Editing a minibinder against an actinomycete aminoglycoside phosphotransferase domain

The starting design was a 63-residue minibinder that lay with its second and third helices, and the loop between them, against an aminoglycoside phosphotransferase domain-containing protein from Actinomycetes. All structures and outcomes described here were computed, and none was measured in an experiment.

Target sequence: MAEDLAEFVLAMRSIPLEGAPKAYRGGPLTALGTATRSAIERLRAIPEENVDCDAVLRLWENALRAPGGEEARVWLHADLMPGNLLVDGERLSAVIDFGCMGAGDPACDLFPAWNLLADEARKVFREALNVDDATWSRGRARTLSQALIALPYYRNTNPAMSGNARYVIRTVLRETA

Starting design: MYEELLEKVKKEISDDPKWIKLLEDMVDAVYKKTKTKNERTIISLIKGYYKRYQEYKEKQEKQ

Co-folded model of the target and the binder:
């Protein structure tokens, strides 16, 4: 799984950037700030979710100090969520829904590290992509932001989405503890 | 099966040779550099690329 995902991301990154449109999710991390902080505040009002809202806020704010994220860098799928990753056993069988594709921050295709892969597989994924600390921090923060927005939205209506959001939040906090 | 879609899209974007070349390079990169020659991935990629092209053309024609 981890190797197959890394292979796909590297294949995308091998595509020439000349003429590439901007990815829909390839912009700066700061652009997510208002929605992310609003989602954290909604989760403070839902103590039943048992989210450490101070810890996730600190992680978010620390990530904003990382360099980069606002310039086009590589070709991205830009929407590597579990629903777009078709799996057959332990193998990636297909990637679908390229509607967000374009050039952007390499961090924007790191979502599977925290939304799909377990701890040992995450290490393999990071090593295969040779991800530096700053880019890893931005990717982690983007994935956390999506989960924080998804959880209060889906908690009563979509168990698959809210379950994944809880997994992401736990995974991100565990990695940074 | 992806070949038929690829040729149809190349015809639809024939006025923009840079977009044709990029599409060809993109399909080639993903097809050759993944161990599973997954036709569904390639079809989805071509469709997403064409959607991005349509958005590009629409913006140029409506300004």
């Amino acid at each position: 799984m981890a190797e197959d995902l890394a292979e796909f991301v590297l294949a995308m990154r091998s595509i020439p950037l000349e003429g590439a449109p901007k990815a829909y999710r390839g912009g700066p991390l700061t652009a997510l700030g208002t929605a992310t902080r609003s989602a954290i505040e909604r989760l403070r009002a839902i103590p039943e979710e048992n989210v450490d809202c101070d810890a996730v806020l600190r992680l978010w704010e620390n990530a904003l100090r990382a360099p980069g994220g606002e310039e086009a860098r590589v070709w991205l799928h830009a929407d590597l969520m579990p629903g777009n990753l078709l799996v057959d056993g332990e193998r990636l069988s297909a990637v679908i829904d390229f509607g967000c594709m374009g050039a952007g921050d390499p961090a924007c295709d790191l979502f599977p590290a925290w939304n799909l892969l377990a701890d040992e597989a995450r290490k393999v994924f990071r090593e295969a992509l040779n991800v530096d600390d700053a880019t890893w921090s931005r990717g982690r923060a983007r994935t956390l932001s999506q989960a924080l927005i998804a959880l209060p939205y889906y908690r009563n209506t979509n168990p698959a989405m809210s379950g994944n959001a809880r997994y992401v939040i736990r995974t991100v906090l565990r990695e940074t503890a | 099966m992806y070949e038929e879609l690829l040729e149809k899209v190349k015809k639809e974007i024939s006025d923009d040779p840079k977009w044709i070349k990029l599409l060809e390079d993109m399909v080639d990169a993903v097809y050759k550099k993944t161990k599973t020659k997954n036709e569904r991935t390639i079809i989805s990629l071509i469709k997403g690329y064409y959607k991005r092209y349509q958005e590009y053309k629409e913006k140029q024609e409506k300004q």

On binder helix 2, W19 rested on target P21, L22 on target W75, and M26 on target I15, W75 and M101. The binder's loop met target E7 and S93. Helix 3 ran along the target segment from A94 to M101, with binder S44 and L45 against F98, and reached target Y24 through binder R52 and E55. Each candidate was made by editing the best design so far and was compared with it.

1. K33H, in binder helix 2, left predicted affinity about the same. Lysine had touched target A11 and S14 and hydrogen-bonded to S14, whereas the shorter histidine kept only the A11 contact. The bond to S14 therefore seemed dispensable, but the edit offered no gain and was not kept.

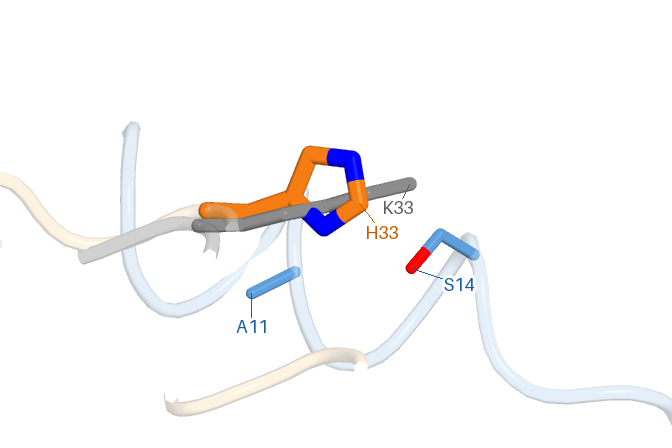
K33H beside target A11 and S14, with the old side chain gray, the new one orange and target residues blue. Dashes in these pictures mark polar contacts in a single prediction; the text goes by what most predictions agree on, which may be fewer bonds.

2. L45N, in binder helix 3, was predicted to weaken binding greatly. Leucine had packed against target F98, and with asparagine the model found no reliable placement for the binder. A polar amide was probably a poor partner for this aromatic surface.

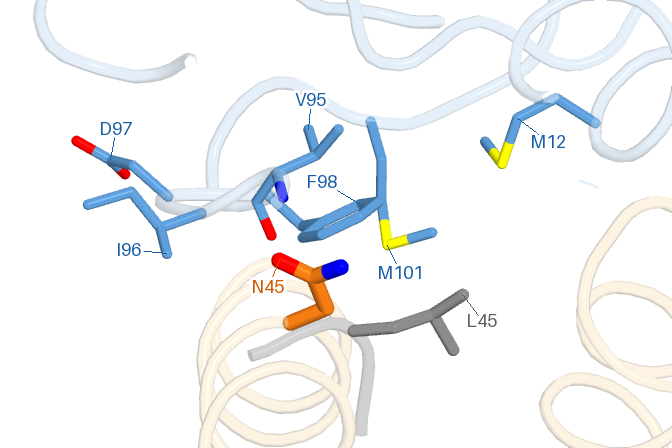
L45N laid onto the earlier design's pose, near target I96, F98 and M101.

3. N38T, in the binder loop, made no appreciable difference to predicted binding. Asparagine's hydrogen bond to the backbone of target S93 disappeared, and threonine made no consistent contact. Binder T36 settled against target L92, perhaps compensating, and the starting design remained the best so far.

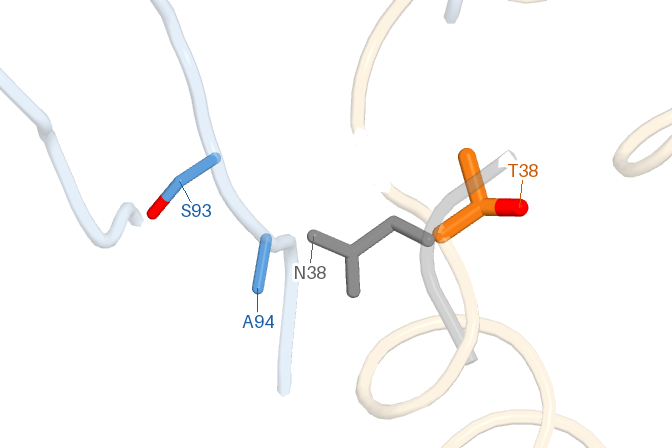
N38T beside target S93 and A94.

4. With S44D, in helix 3, predicted affinity held steady. Aspartate preserved serine's packing on target I96 and F98 and added a hydrogen bond to the backbone of target D97, while binder R40 lost touch with target L86. The new bond may only have repaid the cost of partly burying a charge.

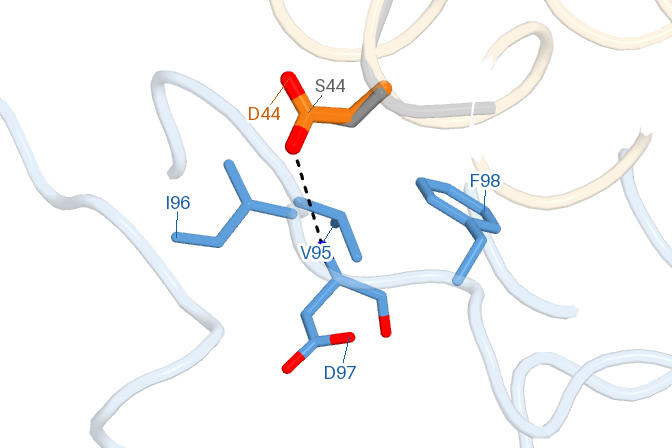
S44D among target V95, I96, D97 and F98.

5. The helix 2 edit A29L was predicted to bind about as well as the starting design. Alanine had only grazed target A11, S14 and I15, and the larger leucine packed against I15. Binder D25 meanwhile came away from target P16, so one contact was apparently traded for another.

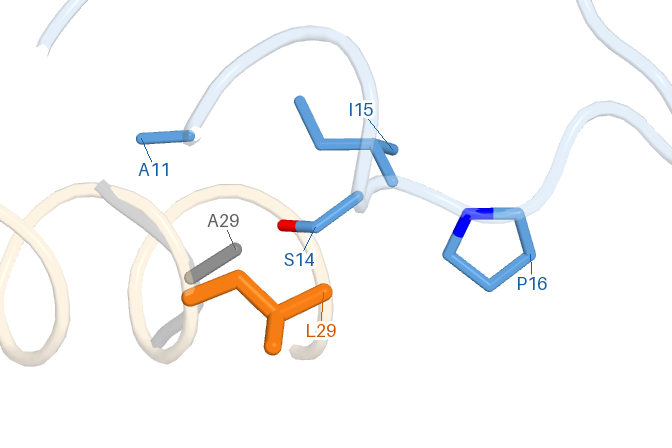
A29L near target A11, S14, I15 and P16.

6. L45Y made the design much less likely to bind, by the model. Tyrosine retained leucine's contact with target F98 and reached target M101, as did binder Y49 and R52, while binder S44 bonded to the backbone of target D97. These added contacts did not explain the loss. Taken with L45N, the result suggested a site suited to a medium-sized, nonpolar side chain.

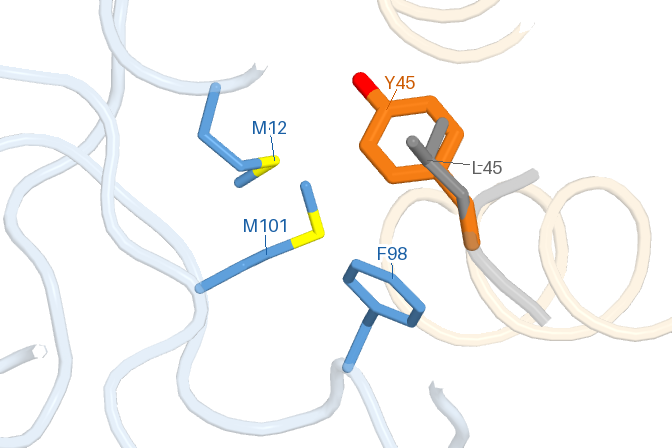
L45Y beside target M12, F98 and M101.

7. Predicted affinity fell sharply with Y49R, in helix 3. Tyrosine had scarcely reached target M101, whereas arginine packed against it. Binder A29, S44 and L45 also gained contacts, but binder R52 left target P21 and binder E55 lost its hydrogen bond to target Y24. A long, charged side chain beside the nonpolar methionine may have unsettled this end of the helix.

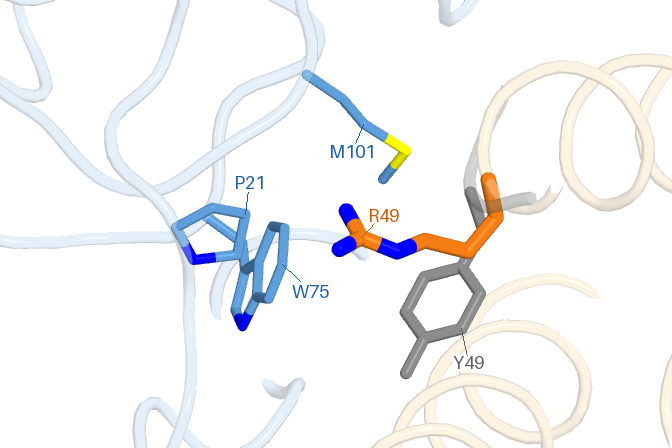
Y49R near target P21, W75 and M101.

8. L45A and R52D, made together in helix 3, were predicted to bind far worse. Leucine had covered target F98, and arginine had packed on target P21 and Y24 while bonding to the backbone of target K22 and M101. No dependable pose emerged for the candidate. Alanine offers less nonpolar surface, and aspartate cannot donate arginine's hydrogen bonds, so either edit could have been responsible.

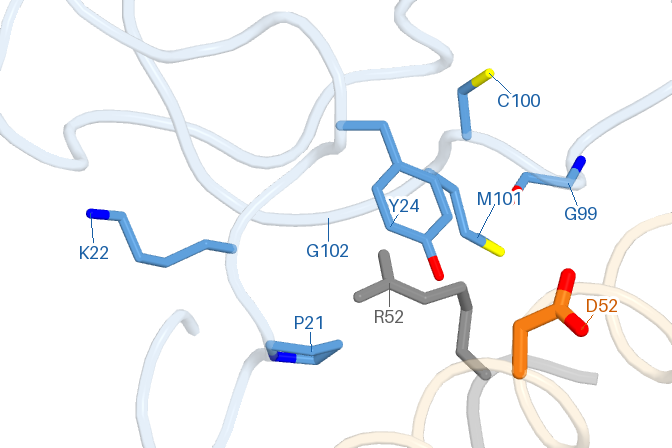
R52D laid onto the earlier design's pose, near target P21, K22, Y24 and M101.

9. L22Q, in helix 2, neither raised nor lowered predicted affinity appreciably. Glutamine packed on target W75 as leucine had and added a hydrogen bond to the backbone of target E18, which also formed a salt bridge with binder K18. The position evidently tolerated a polar tip as long as the side chain still lay against the tryptophan. The edit was not kept.

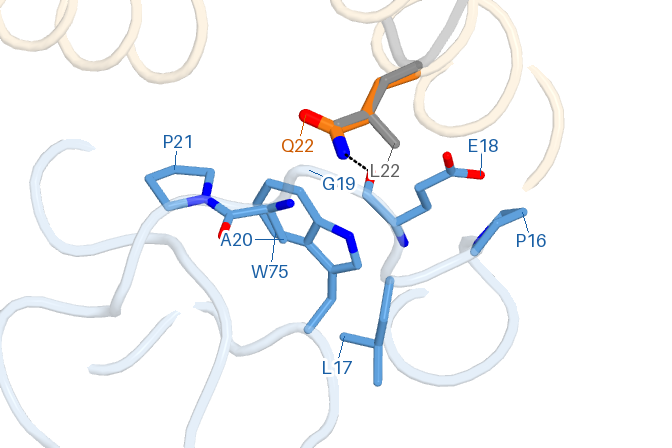
L22Q beside target E18 and W75.

10. Pairing R40K with S44D, both in helix 3, left the design about as likely to bind, by the model. Lysine kept arginine's contacts with target A94 and I96 but not L86, and aspartate again added a bond to the backbone of target D97. Since S44D alone had also been neutral, the arginine appeared replaceable.

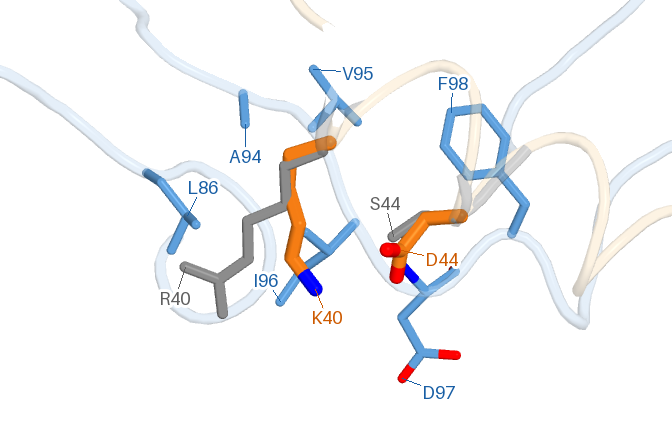
R40K and S44D near target L86, A94, I96, D97 and F98.

11. G48L and E55L, both in helix 3, were together predicted to weaken binding severely. Glycine had lain just at the reach of target F98, G99 and M101, and its replacement pressed on F98. Leucine at 55 gave up glutamate's packing and hydrogen bond with target Y24. Binder R52 gained packing on target M101 but lost Y24 and the K22 backbone, and binder K33 left target A11. Bulk at 48 may have propped the helix away, although the two edits were not separated.

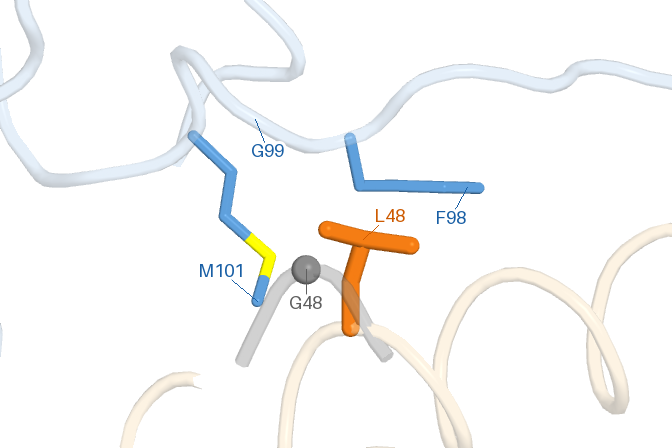
G48L beside target F98, G99 and M101.

12. R40H left predicted binding essentially unchanged. Like lysine, histidine packed on target A94 and I96 without reaching L86. This spot on the target seemed to need neither arginine's length nor a firm positive charge.

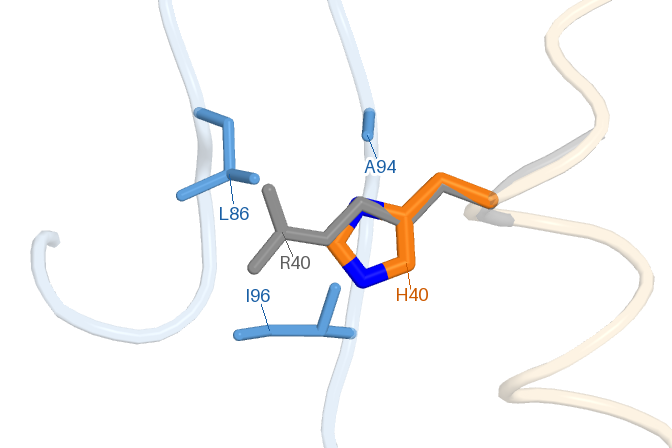
R40H near target L86, A94 and I96.

13. With S44L, predicted affinity dropped steeply. Leucine touched target I96 and F98 just as serine had, but binder K33 lost target A11 and binder R40 lost target L86. Both losses also occurred in neutral candidates, so they were a poor explanation. More plausibly, the site suited compact polar groups such as serine and aspartate, and leucine crowded the target backbone without being able to bond to it.

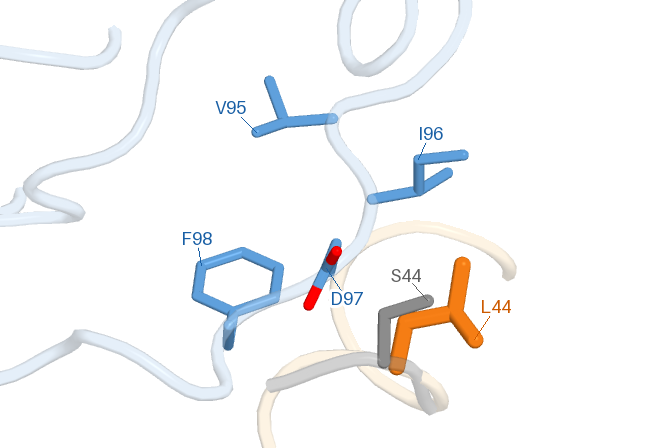
S44L among target V95, I96, D97 and F98.

14. N38T in the loop, combined with Y49A in helix 3, was predicted to strengthen binding. This time threonine preserved the hydrogen bond to the backbone of target S93, and alanine, like tyrosine, only brushed target M101. Binder A29 gained target I15, binder T36 gained target L92, and binder K35 formed a salt bridge with target E7, although binder K33 left target A11. Because N38T alone had been neutral, the gain probably required Y49A, alone or in combination, perhaps because less bulk let the helices settle. Both edits were carried forward.

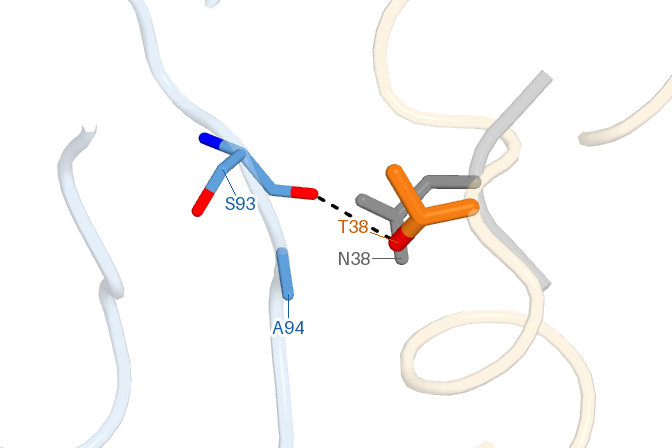
N38T beside target S93 and A94.

15. Predicted affinity rose with L22M, in helix 2. Leucine had packed only on target W75, whereas methionine also reached target G19 and A20. Its longer, flexible, nonpolar chain probably followed this target loop more closely, outweighing the loss of packing between binder E55 and target Y24. This candidate became the best design so far.

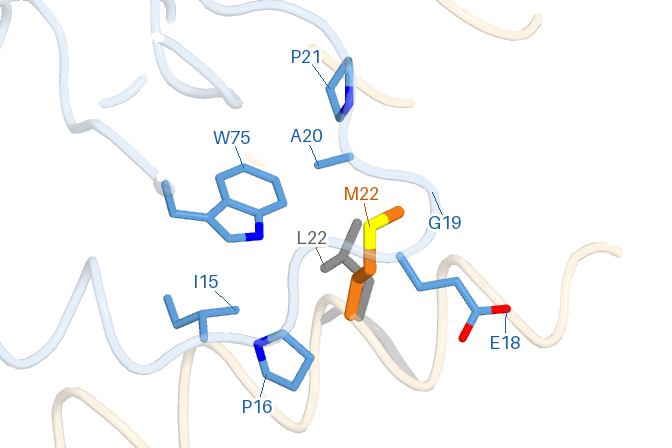
L22M beside target G19, A20 and W75.

16. K35S, in the binder loop, was predicted to bind about equally well. Serine exchanged lysine's salt bridge with target E7 for hydrogen bonds to target E7 and R91, while the binder's backbone bond to E7 persisted. Binder E55 also regained its packing on target Y24. The polar contacts appeared interchangeable, and lysine was retained.

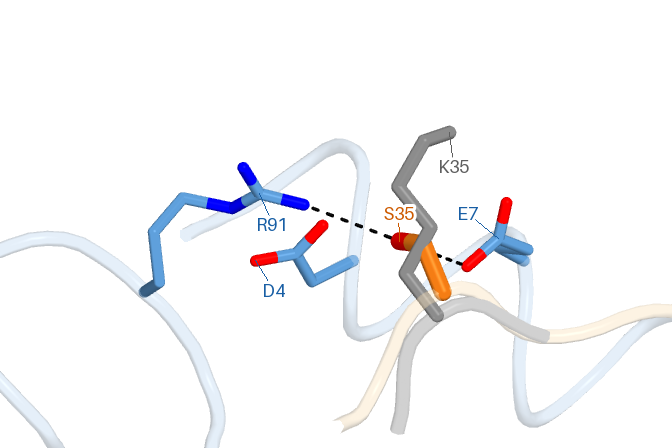
K35S near target D4, E7 and R91.

17. D25N in helix 2, together with K35S, produced no real shift in predicted affinity. Asparagine lay on target P16 as aspartate had, suggesting that this contact did not depend on charge. Serine again replaced the salt bridge with hydrogen bonds, now to target D4 as well as E7 and R91. Neither edit was kept.

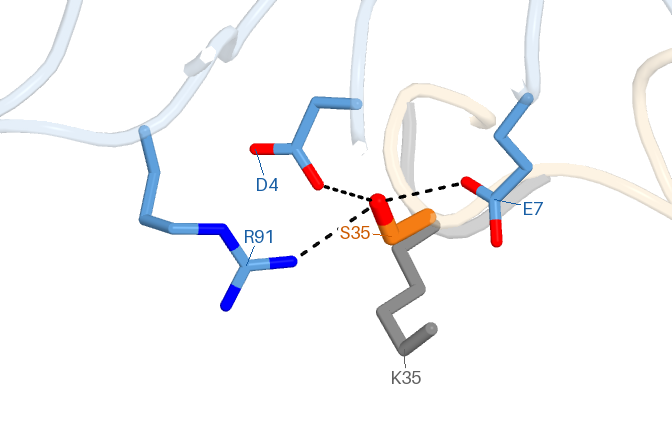
K35S beside target D4, E7 and R91.

18. K18R, in helix 2, left the modelled likelihood of binding where it was. Lysine had hardly touched target E18, while arginine packed against it and formed a salt bridge. Binder E55 regained packing on target Y24, but binder M22 lost target A20. Competition from water may have left the new ion pair worth little, and the edit was set aside.

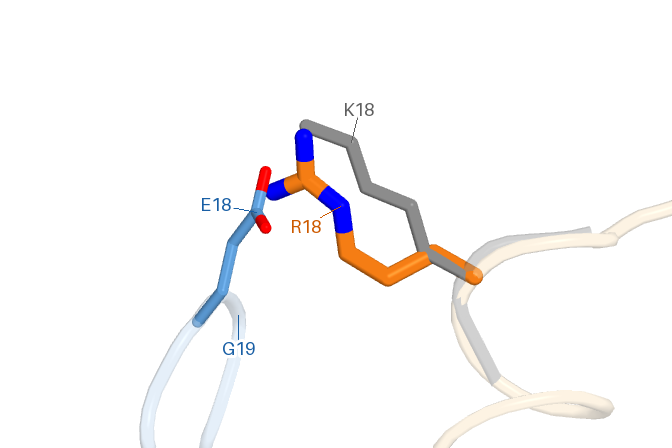
Binder K18R near target E18 and G19.

19. K35Y in the loop and K51H in helix 3 were together predicted to bind no better and no worse. Tyrosine gave up the salt bridge with target E7, kept the backbone bond to it, and packed on target R91 and L92. Histidine rested on target G99 in place of lysine's hydrogen bond to its backbone, and binder T36 bonded to the backbone of target L92. Gains and losses seemed to balance, and neither edit was carried forward.

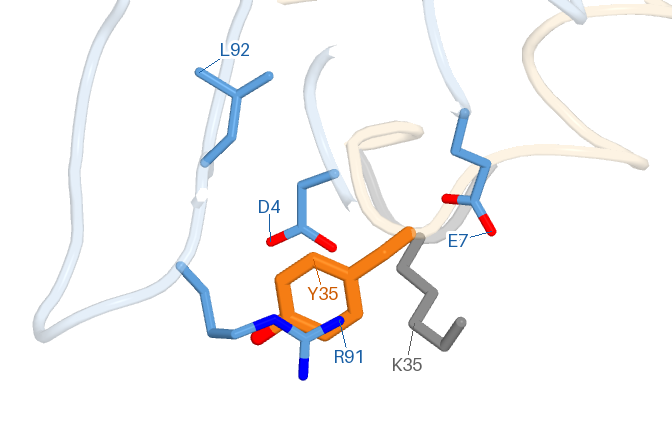
K35Y near target D4, E7, R91 and L92.

The best design overall was candidate 15, which carried L22M, N38T and Y49A. Its interface was modelled with confidence, and it was predicted to bind better than the starting design.

Final design: MYEELLEKVKKEISDDPKWIKMLEDMVDAVYKKTKTKTERTIISLIKGAYKRYQEYKEKQEKQ

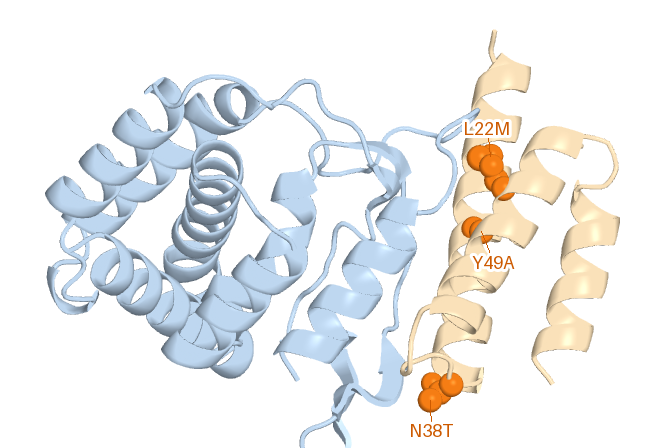
The final complex, with the target pale blue, the binder pale orange and the side chains that differ from the start as orange spheres.

The predictions favored a close nonpolar fit around target W75, F98 and M101. Binder L45 was preferred against F98, and methionine at binder position 22 did best across W75 and the neighboring loop, alongside the unedited binder W19 and M26. Binder position 44 suited a compact polar residue, and position 49 favored alanine, at least in company with T38. Binder G48, R52 and E55 appeared worth preserving, although they were changed only in paired edits.

Binder positions 18, 25, 29, 33, 35, 38, 40 and 51 accepted the replacements tried, and extra hydrogen bonds or salt bridges did not by themselves raise predicted affinity. The predictions mainly argued against disturbing the face of helix 3 that met target F98 and M101, whether with asparagine or tyrosine at 45, leucine at 44, arginine at 49, or possibly added bulk at 48.